Client: An aspartate sits in a loop just ahead of a helix in my target, an Lrp/AsnC ligand binding domain-containing protein from Paracoccus. How does my nanobody meet it?

Target: MRPVFVQFRCTPGKTYEVADAIYDREVVSELYSTSGEYDLLAKVYVPEDEDVGHYLSERLFDIPGINRTLTTMTFRAF

Starting nanobody: EVQLVESGGGLVQAGGSLRLSCVASGINLSNHLMAWYRQPPGNERDWVATILGGYTNAADSVKGRFTVSRDNAKNTLYLQMNSLEPEDTATYYCWDFGVLIWGQGTLVTVSS

Structure prediction before any mutation:
């Protein structure tokens, strides 16, 4: 499994509602509220036999209140 | 206004090739997680291929035959489809995971 980081920009006023929904999907290992352009940062372990985009979309991106995402792939831990 | 516009579809004989294009306007596609999906007649949309930077992946059913790529200078996503089979007949859509939008689709028909 490899970690993938996902940032979410939420509808104003909906961030904690979206965070609760993300948490309830039981796919994120860590979830934080953040400052800046995005509201939430998630660490997701994606199975190596799954496609990252499809995996995330089926499990997370249908949650109401998500307006934008930024997905960051990782290749090597130091 | 953000738009994705697919093109390059058409009628092709089995064993043939097509290259589909998805041109974006209103956004810059570089660094976006992007995918191609397809919807066979009377069926649901199926994932075909994904790209993000140097990462690419394709569904098992098309692996080795379809290649996704991107030309950032032209703000365009491509799907190169080789060794086409009748089962590849579908409307092909590009999808941008960053802004959560679809294109209008381009029809590919593969005759036997």
């Amino acid at each position: 499994m490899r970690p993938v980081f996902v940032q979410f920009r939420c509808t104003p006023g909906k961030t904690y509602e979206v965070a609760d929904a993300i948490y309830d999907r039981e796919v994120v290992s860590e979830l934080y509220s953040t400052s800046g352009e995005y509201d939430l940062l998630a660490k997701v372990y994606v199975p190596e036999d799954e496609d990252v985009g499809h995996y995330l979309s089926e499990r997370l991106f249908d949650i109401p209140g998500i307006n934008r995402t930024l997905t960051t792939m990782t290749f090597r831990a130091f | 206004e953000v738009q994705l516009v697919e093109s390059g579809g058409g009628l092709v004989q089995a064993g043939g090739s097509l290259r589909l294009s998805c041109v974006a306007s209103g956004i810059n596609l570089s660094n976006h997680l992007m995918a191609w999906y397809r919807q066979p007649p009377g069926n649901e949309r199926d994932w075909v291929a994904t790209i993000l930077g140097g990462y690419t992946n394709a569904a098992d059913s098309v692996k080795g035959r379809f290649t996704v790529s991107r030309d950032n200078a032209k703000n365009t996503l491509y799907l190169q489809m080789n060794s086409l089979e009748p089962e590849d007949t579908a409307t092909y859509y590009c999808w941008d995971f960053g802004v959560l939008i679809w294109g209008q689709g381009t029809l590919v028909t593969v005759s036997s």

Consultant: That is target D51, numbering sequentially along each chain rather than by an antibody scheme. Binder T50, Y55 and N57 in CDR2 hydrogen-bond to it, while CDR3 lies against target F61 and the strand around T69. All structures and binding effects here are computed, not measured.

Client: What do L33V, T50D, Y55F and G98I do together?

Consultant: The design ranks far worse than the start. It has no reliable pose, but T50D plausibly repels target D51, and Y55F removes a hydroxyl that can bond to it.

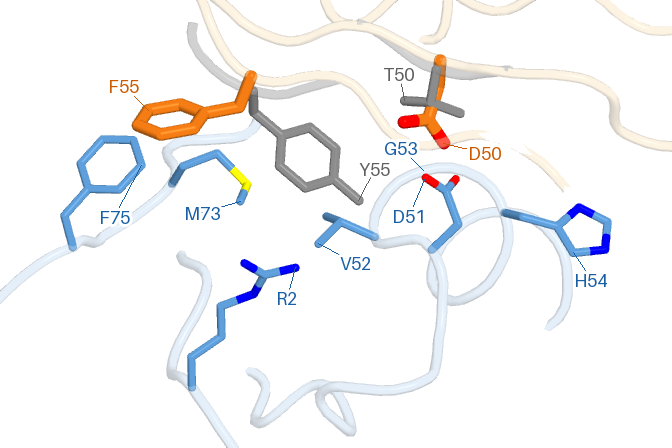
Y55F and T50D overlaid on the earlier pose near target D51 and V52, with old side chains gray, new ones orange and target residues blue. These views use one predicted model apiece and draw its polar contacts as dashes; some don't hold up in repeat predictions, and the text doesn't count them.

Client: And L33K alone?

Consultant: Predicted binding is much weaker. Binder L33 in CDR1 rests against target G53 and T71. No dependable pose emerges with lysine, whose charge may be costly to bury there.

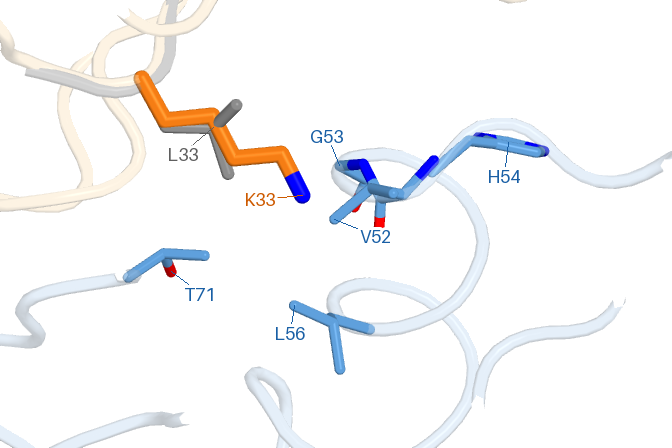
L33K overlaid on the earlier pose, beside target G53 and T71.

Client: What about Y55I?

Consultant: The calculation strongly disfavors it. The tyrosine bonds to target D51 and the V52 backbone and leans on M73. The variant's placement is uncertain, but an isoleucine side chain cannot supply those hydrogen bonds.

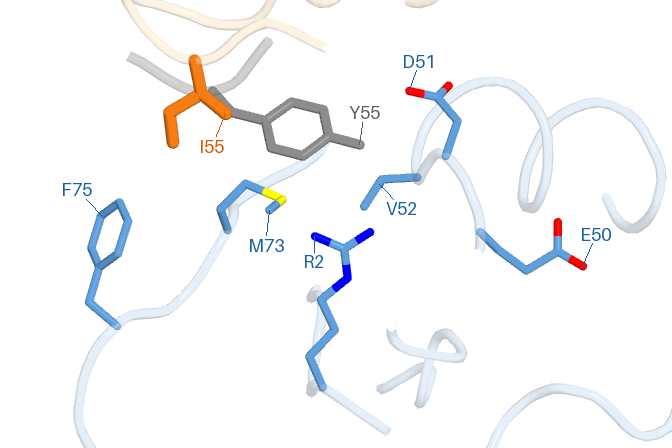
Y55I near target D51, V52 and M73.

Client: How does F97Y fare?

Consultant: It ranks better and becomes the running best. This CDR3 ring still lies against target G53, S57 and F61, and its backbone still bonds to T69. The added hydroxyl likely explains the gain, through a new bond to the target's H54 backbone.

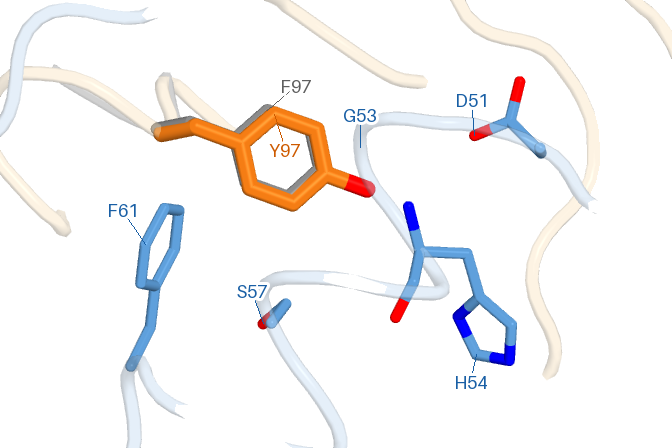
F97Y among target G53, H54, S57 and F61.

Client: What if that design takes L29I and Y97E?

Consultant: Predicted binding is stronger, and both changes carry forward. Glutamate trades the ring's helix contacts for hydrogen bonds to target T69 and T71 on the strand. Binder Y55 regains its bond to the target's V52 backbone, while binder V99 leaves target R68. Position 29 has no lasting contact either way, but neither change can be credited alone.

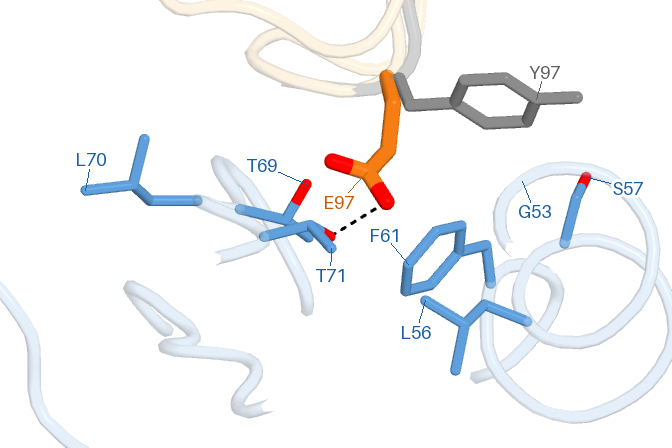
Y97E with target F61, T69 and T71.

Client: And Y55K with L100M?

Consultant: That pair ranks far below the running best. Binder M100 keeps target F61 and exchanges I66 for N67, R68 and T69. Binder K55 only grazes target M73, and losing the bonds to D51 and V52 seems the likelier cost.

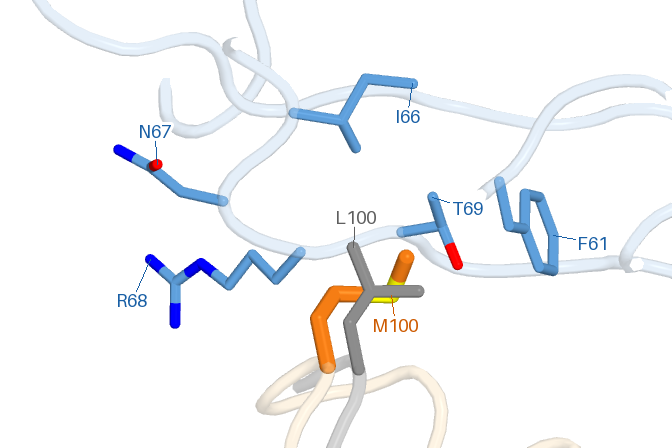
L100M near target F61, I66 and T69.

Client: What happens with L52N and N57H?

Consultant: Predicted binding is far weaker. Binder N52 gains a bond to the target's T71 backbone, but binder H57 touches target D51 without the old hydrogen bond. Binder W47 picks up a bond to that aspartate, and E97 loses its packing against target T69. The new bonds apparently do not repay the losses.

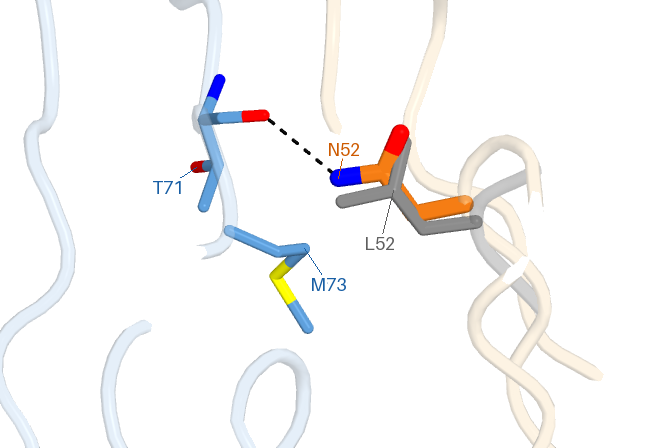
L52N beside target T71 and M73.

Client: How about L33H and G98A?

Consultant: They are heavily disfavored, with no trustworthy pose. Histidine may fit poorly against target G53 and T71, or alanine may restrict the binder loop where glycine skims the target strand.

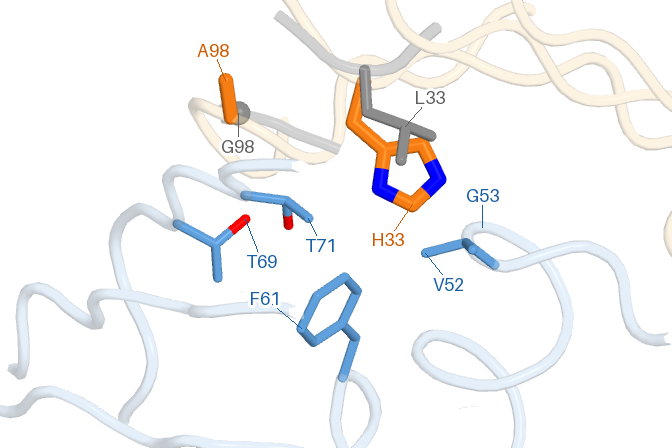
L33H and G98A with target G53, T69 and T71.

Client: And Y55H with N57Y?

Consultant: The design ranks much worse. Both original side chains bond to target D51. The replacements can donate hydrogen bonds too, so reach and geometry may matter, though there is no settled pose to confirm it.

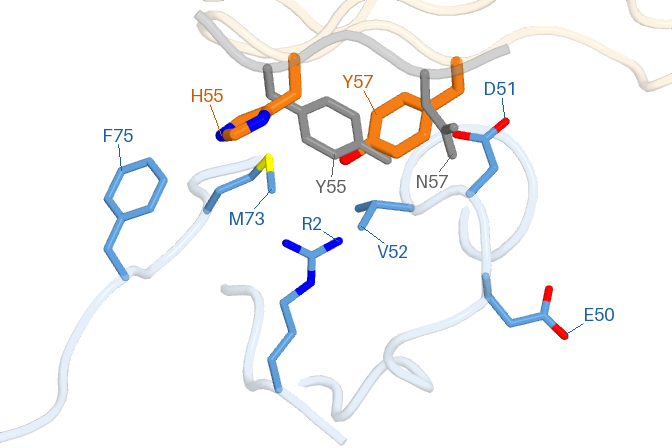
Y55H and N57Y around target D51 and V52.

Client: What does T50V do?

Consultant: It makes predicted binding far weaker. Valine is about threonine's size but lacks its hydroxyl, and the bond to target D51 disappears. Binder Y55 also loses its bond to the target's V52 backbone, and binder N57 stops packing against D51, suggesting that the hydroxyl helps seat its neighbors.

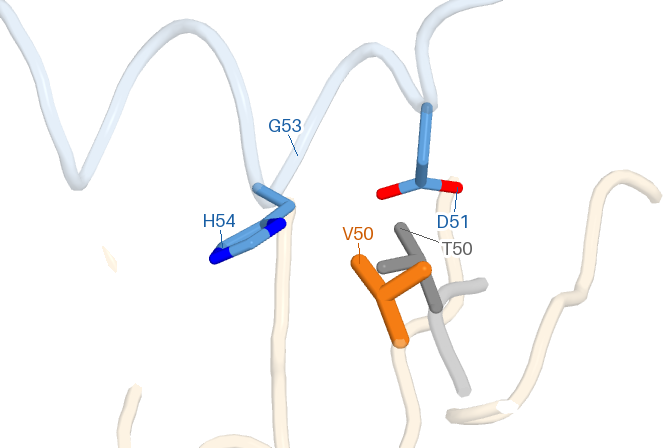
T50V beside target D51, G53 and H54.

Client: What about L52F, Y55Q, N57S and E97L?

Consultant: The calculation strongly disfavors the set. Binder F52 keeps its packing, S57 still bonds to target D51, and binder W95 gains a bond to target S57. However, binder Q55 merely brushes target M73, and L97, now against target G53 and F61, gives up the bond to T71. Either loss could contribute.

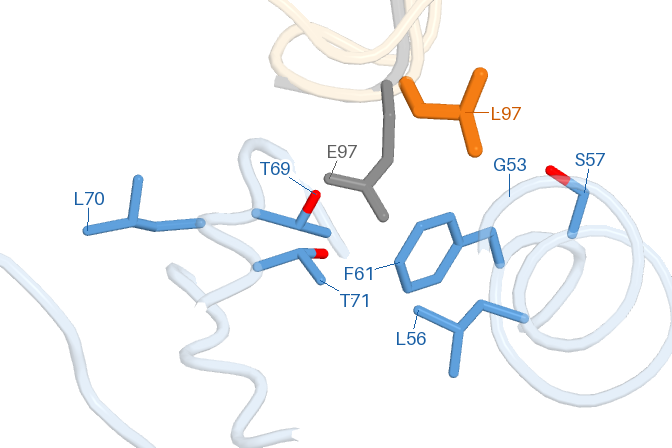
E97L among target G53, F61, T69 and T71.

Client: And Y55M, W95E, G98R and L100I?

Consultant: Together they rank far worse. Without a credible pose, I can only suspect the loss of tyrosine's hydrogen bonds, or the charge introduced where binder W95 lies against target F61.

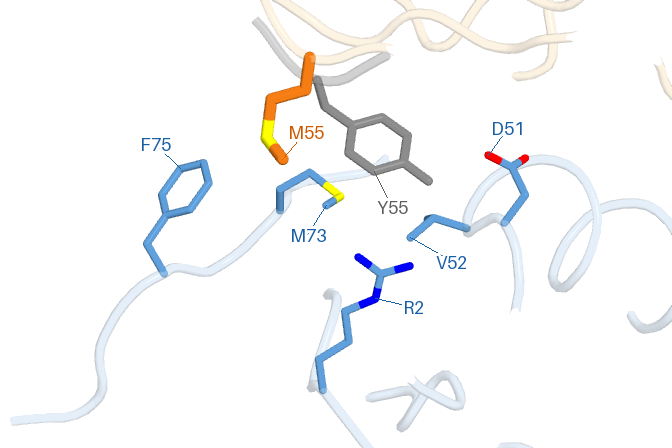
Y55M overlaid on the earlier pose near target D51, V52 and M73.

Client: How does L52E fare by itself?

Consultant: Predicted binding is much weaker. The leucine covers target T71 and M73, a patch that probably offers a carboxylate little in return for shedding water. The variant cannot be placed reliably.

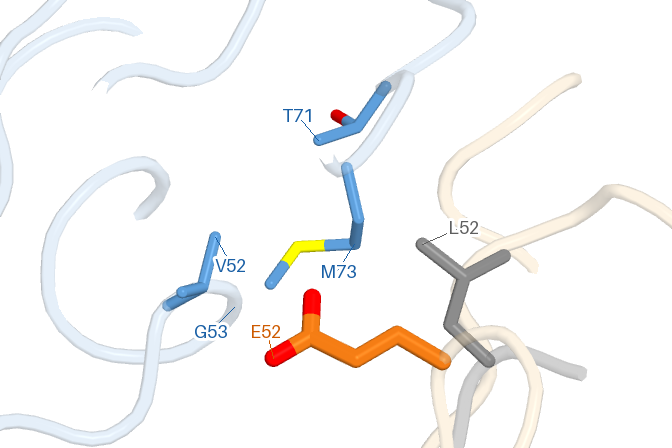
L52E near target T71 and M73.

Client: What of T50K, E97H, V99Y and L100I?

Consultant: This design is also heavily disfavored, and its pose is unresolved. Lysine might seem to complement target D51, but it may be too long for threonine's place. The accompanying changes prevent assigning blame.

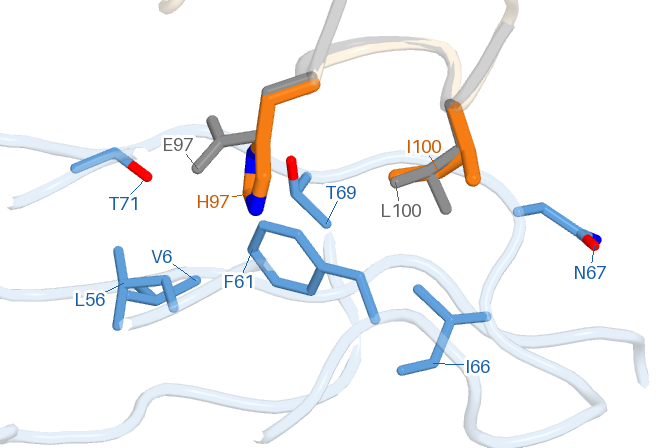
E97H and L100I overlaid on the earlier pose near target F61, I66, T69 and T71.

Client: And G98N?

Consultant: It is favored by the calculation and joins the running best. Glycine only skims the target strand, whereas asparagine bonds to target Y38 and the T69 backbone, and its own backbone pairs with T69. Binder V99 also returns to target R68. CDR3 appears better secured along the strand.

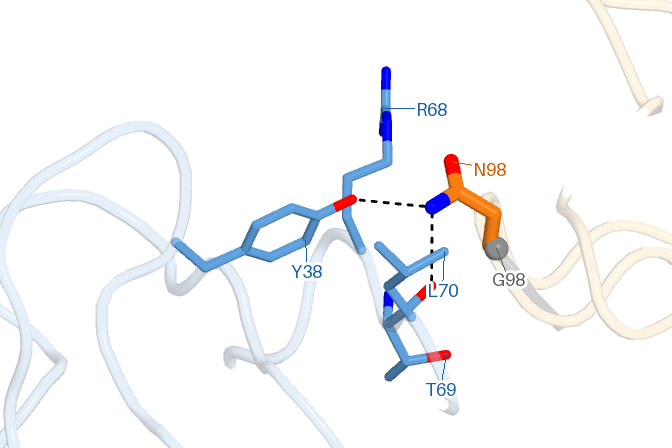
G98N with target Y38, R68 and T69.

Client: What follows from L52Y, Y55H, N98D and L100I?

Consultant: Far weaker predicted binding, with no convincing pose. Aspartate lacks the amide donor that binder N98 can offer the target's T69 backbone, and histidine may not span target D51 and V52 as tyrosine does. Neither effect is isolated.

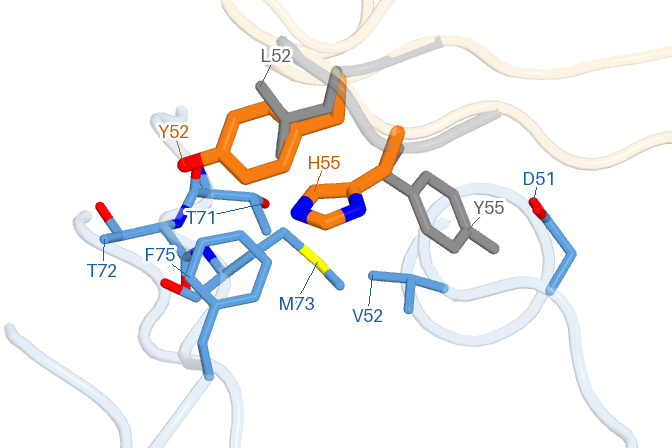
Y55H and L52Y overlaid on the earlier pose near target D51, V52 and M73.

Client: How about N31D, L33Q, T56I and E97Y?

Consultant: The design ranks better, and all these changes are kept. Binder Q33 still lies against target T71 and now bonds to its backbone. Binder Y97 gives up glutamate's bonds to T71 but recovers target G53, S57 and the H54 backbone, so glutamine may be covering the strand while tyrosine holds the helix. Binder W95 shifts from target F61 to a bond with S57, and N98 loses target Y38. Binder D31 and I56 make no persistent contact, and no single change can claim the gain.

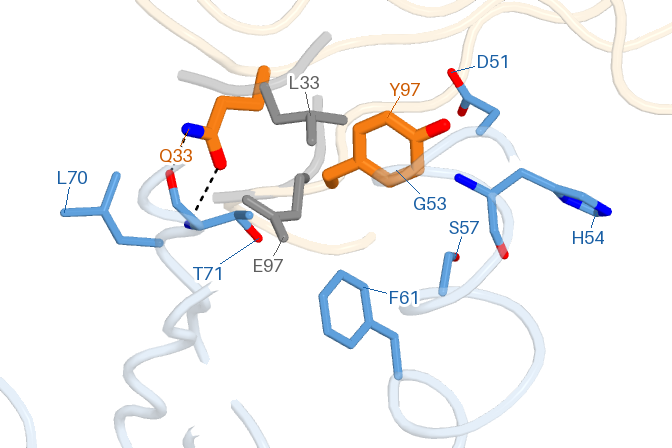
E97Y and L33Q among target G53, H54, S57, F61 and T71.

Client: Which design is best overall?

Consultant: That one, which ranks far better than the start and has a confidently predicted interface. It carries L29I, N31D, L33Q, T56I, F97Y and G98N.

Final nanobody: EVQLVESGGGLVQAGGSLRLSCVASGINISDHQMAWYRQPPGNERDWVATILGGYINAADSVKGRFTVSRDNAKNTLYLQMNSLEPEDTATYYCWDYNVLIWGQGTLVTVSS

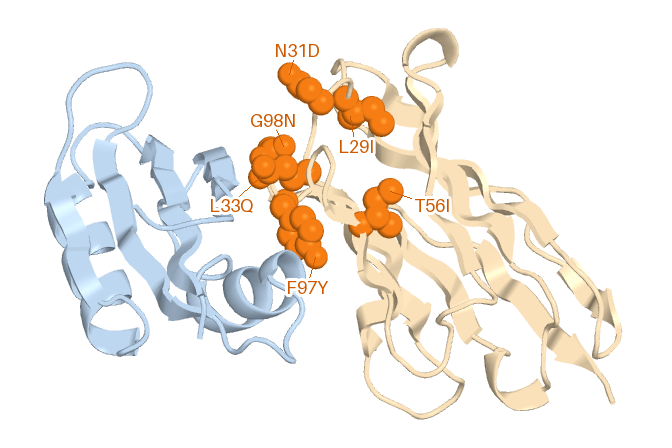
The whole final complex, with the target pale blue, the binder pale orange and side chains that differ from the start as orange spheres.

Client: So what does this target want from a binder?

Consultant: The predictions favor neutral hydrogen-bond donors around target D51, namely binder T50, Y55 and N57, with framework Y37 and W47 against neighboring target H54. Along the target's T69 to T71 strand, they favor amides that bond to the backbone: binder N98 and, less certainly, Q33. At binder position 97, tyrosine suits the helix, although glutamate facing the strand also appears in an improved design. Binder leucines 52 and 100 supply nonpolar packing, the latter against target F61 and I66.

The calculation disfavors removing the hydroxyl at binder position 50, or placing lysine at 33 or glutamate at 52. Every design that replaces binder Y55 ranks far worse, though only Y55I tests that position alone.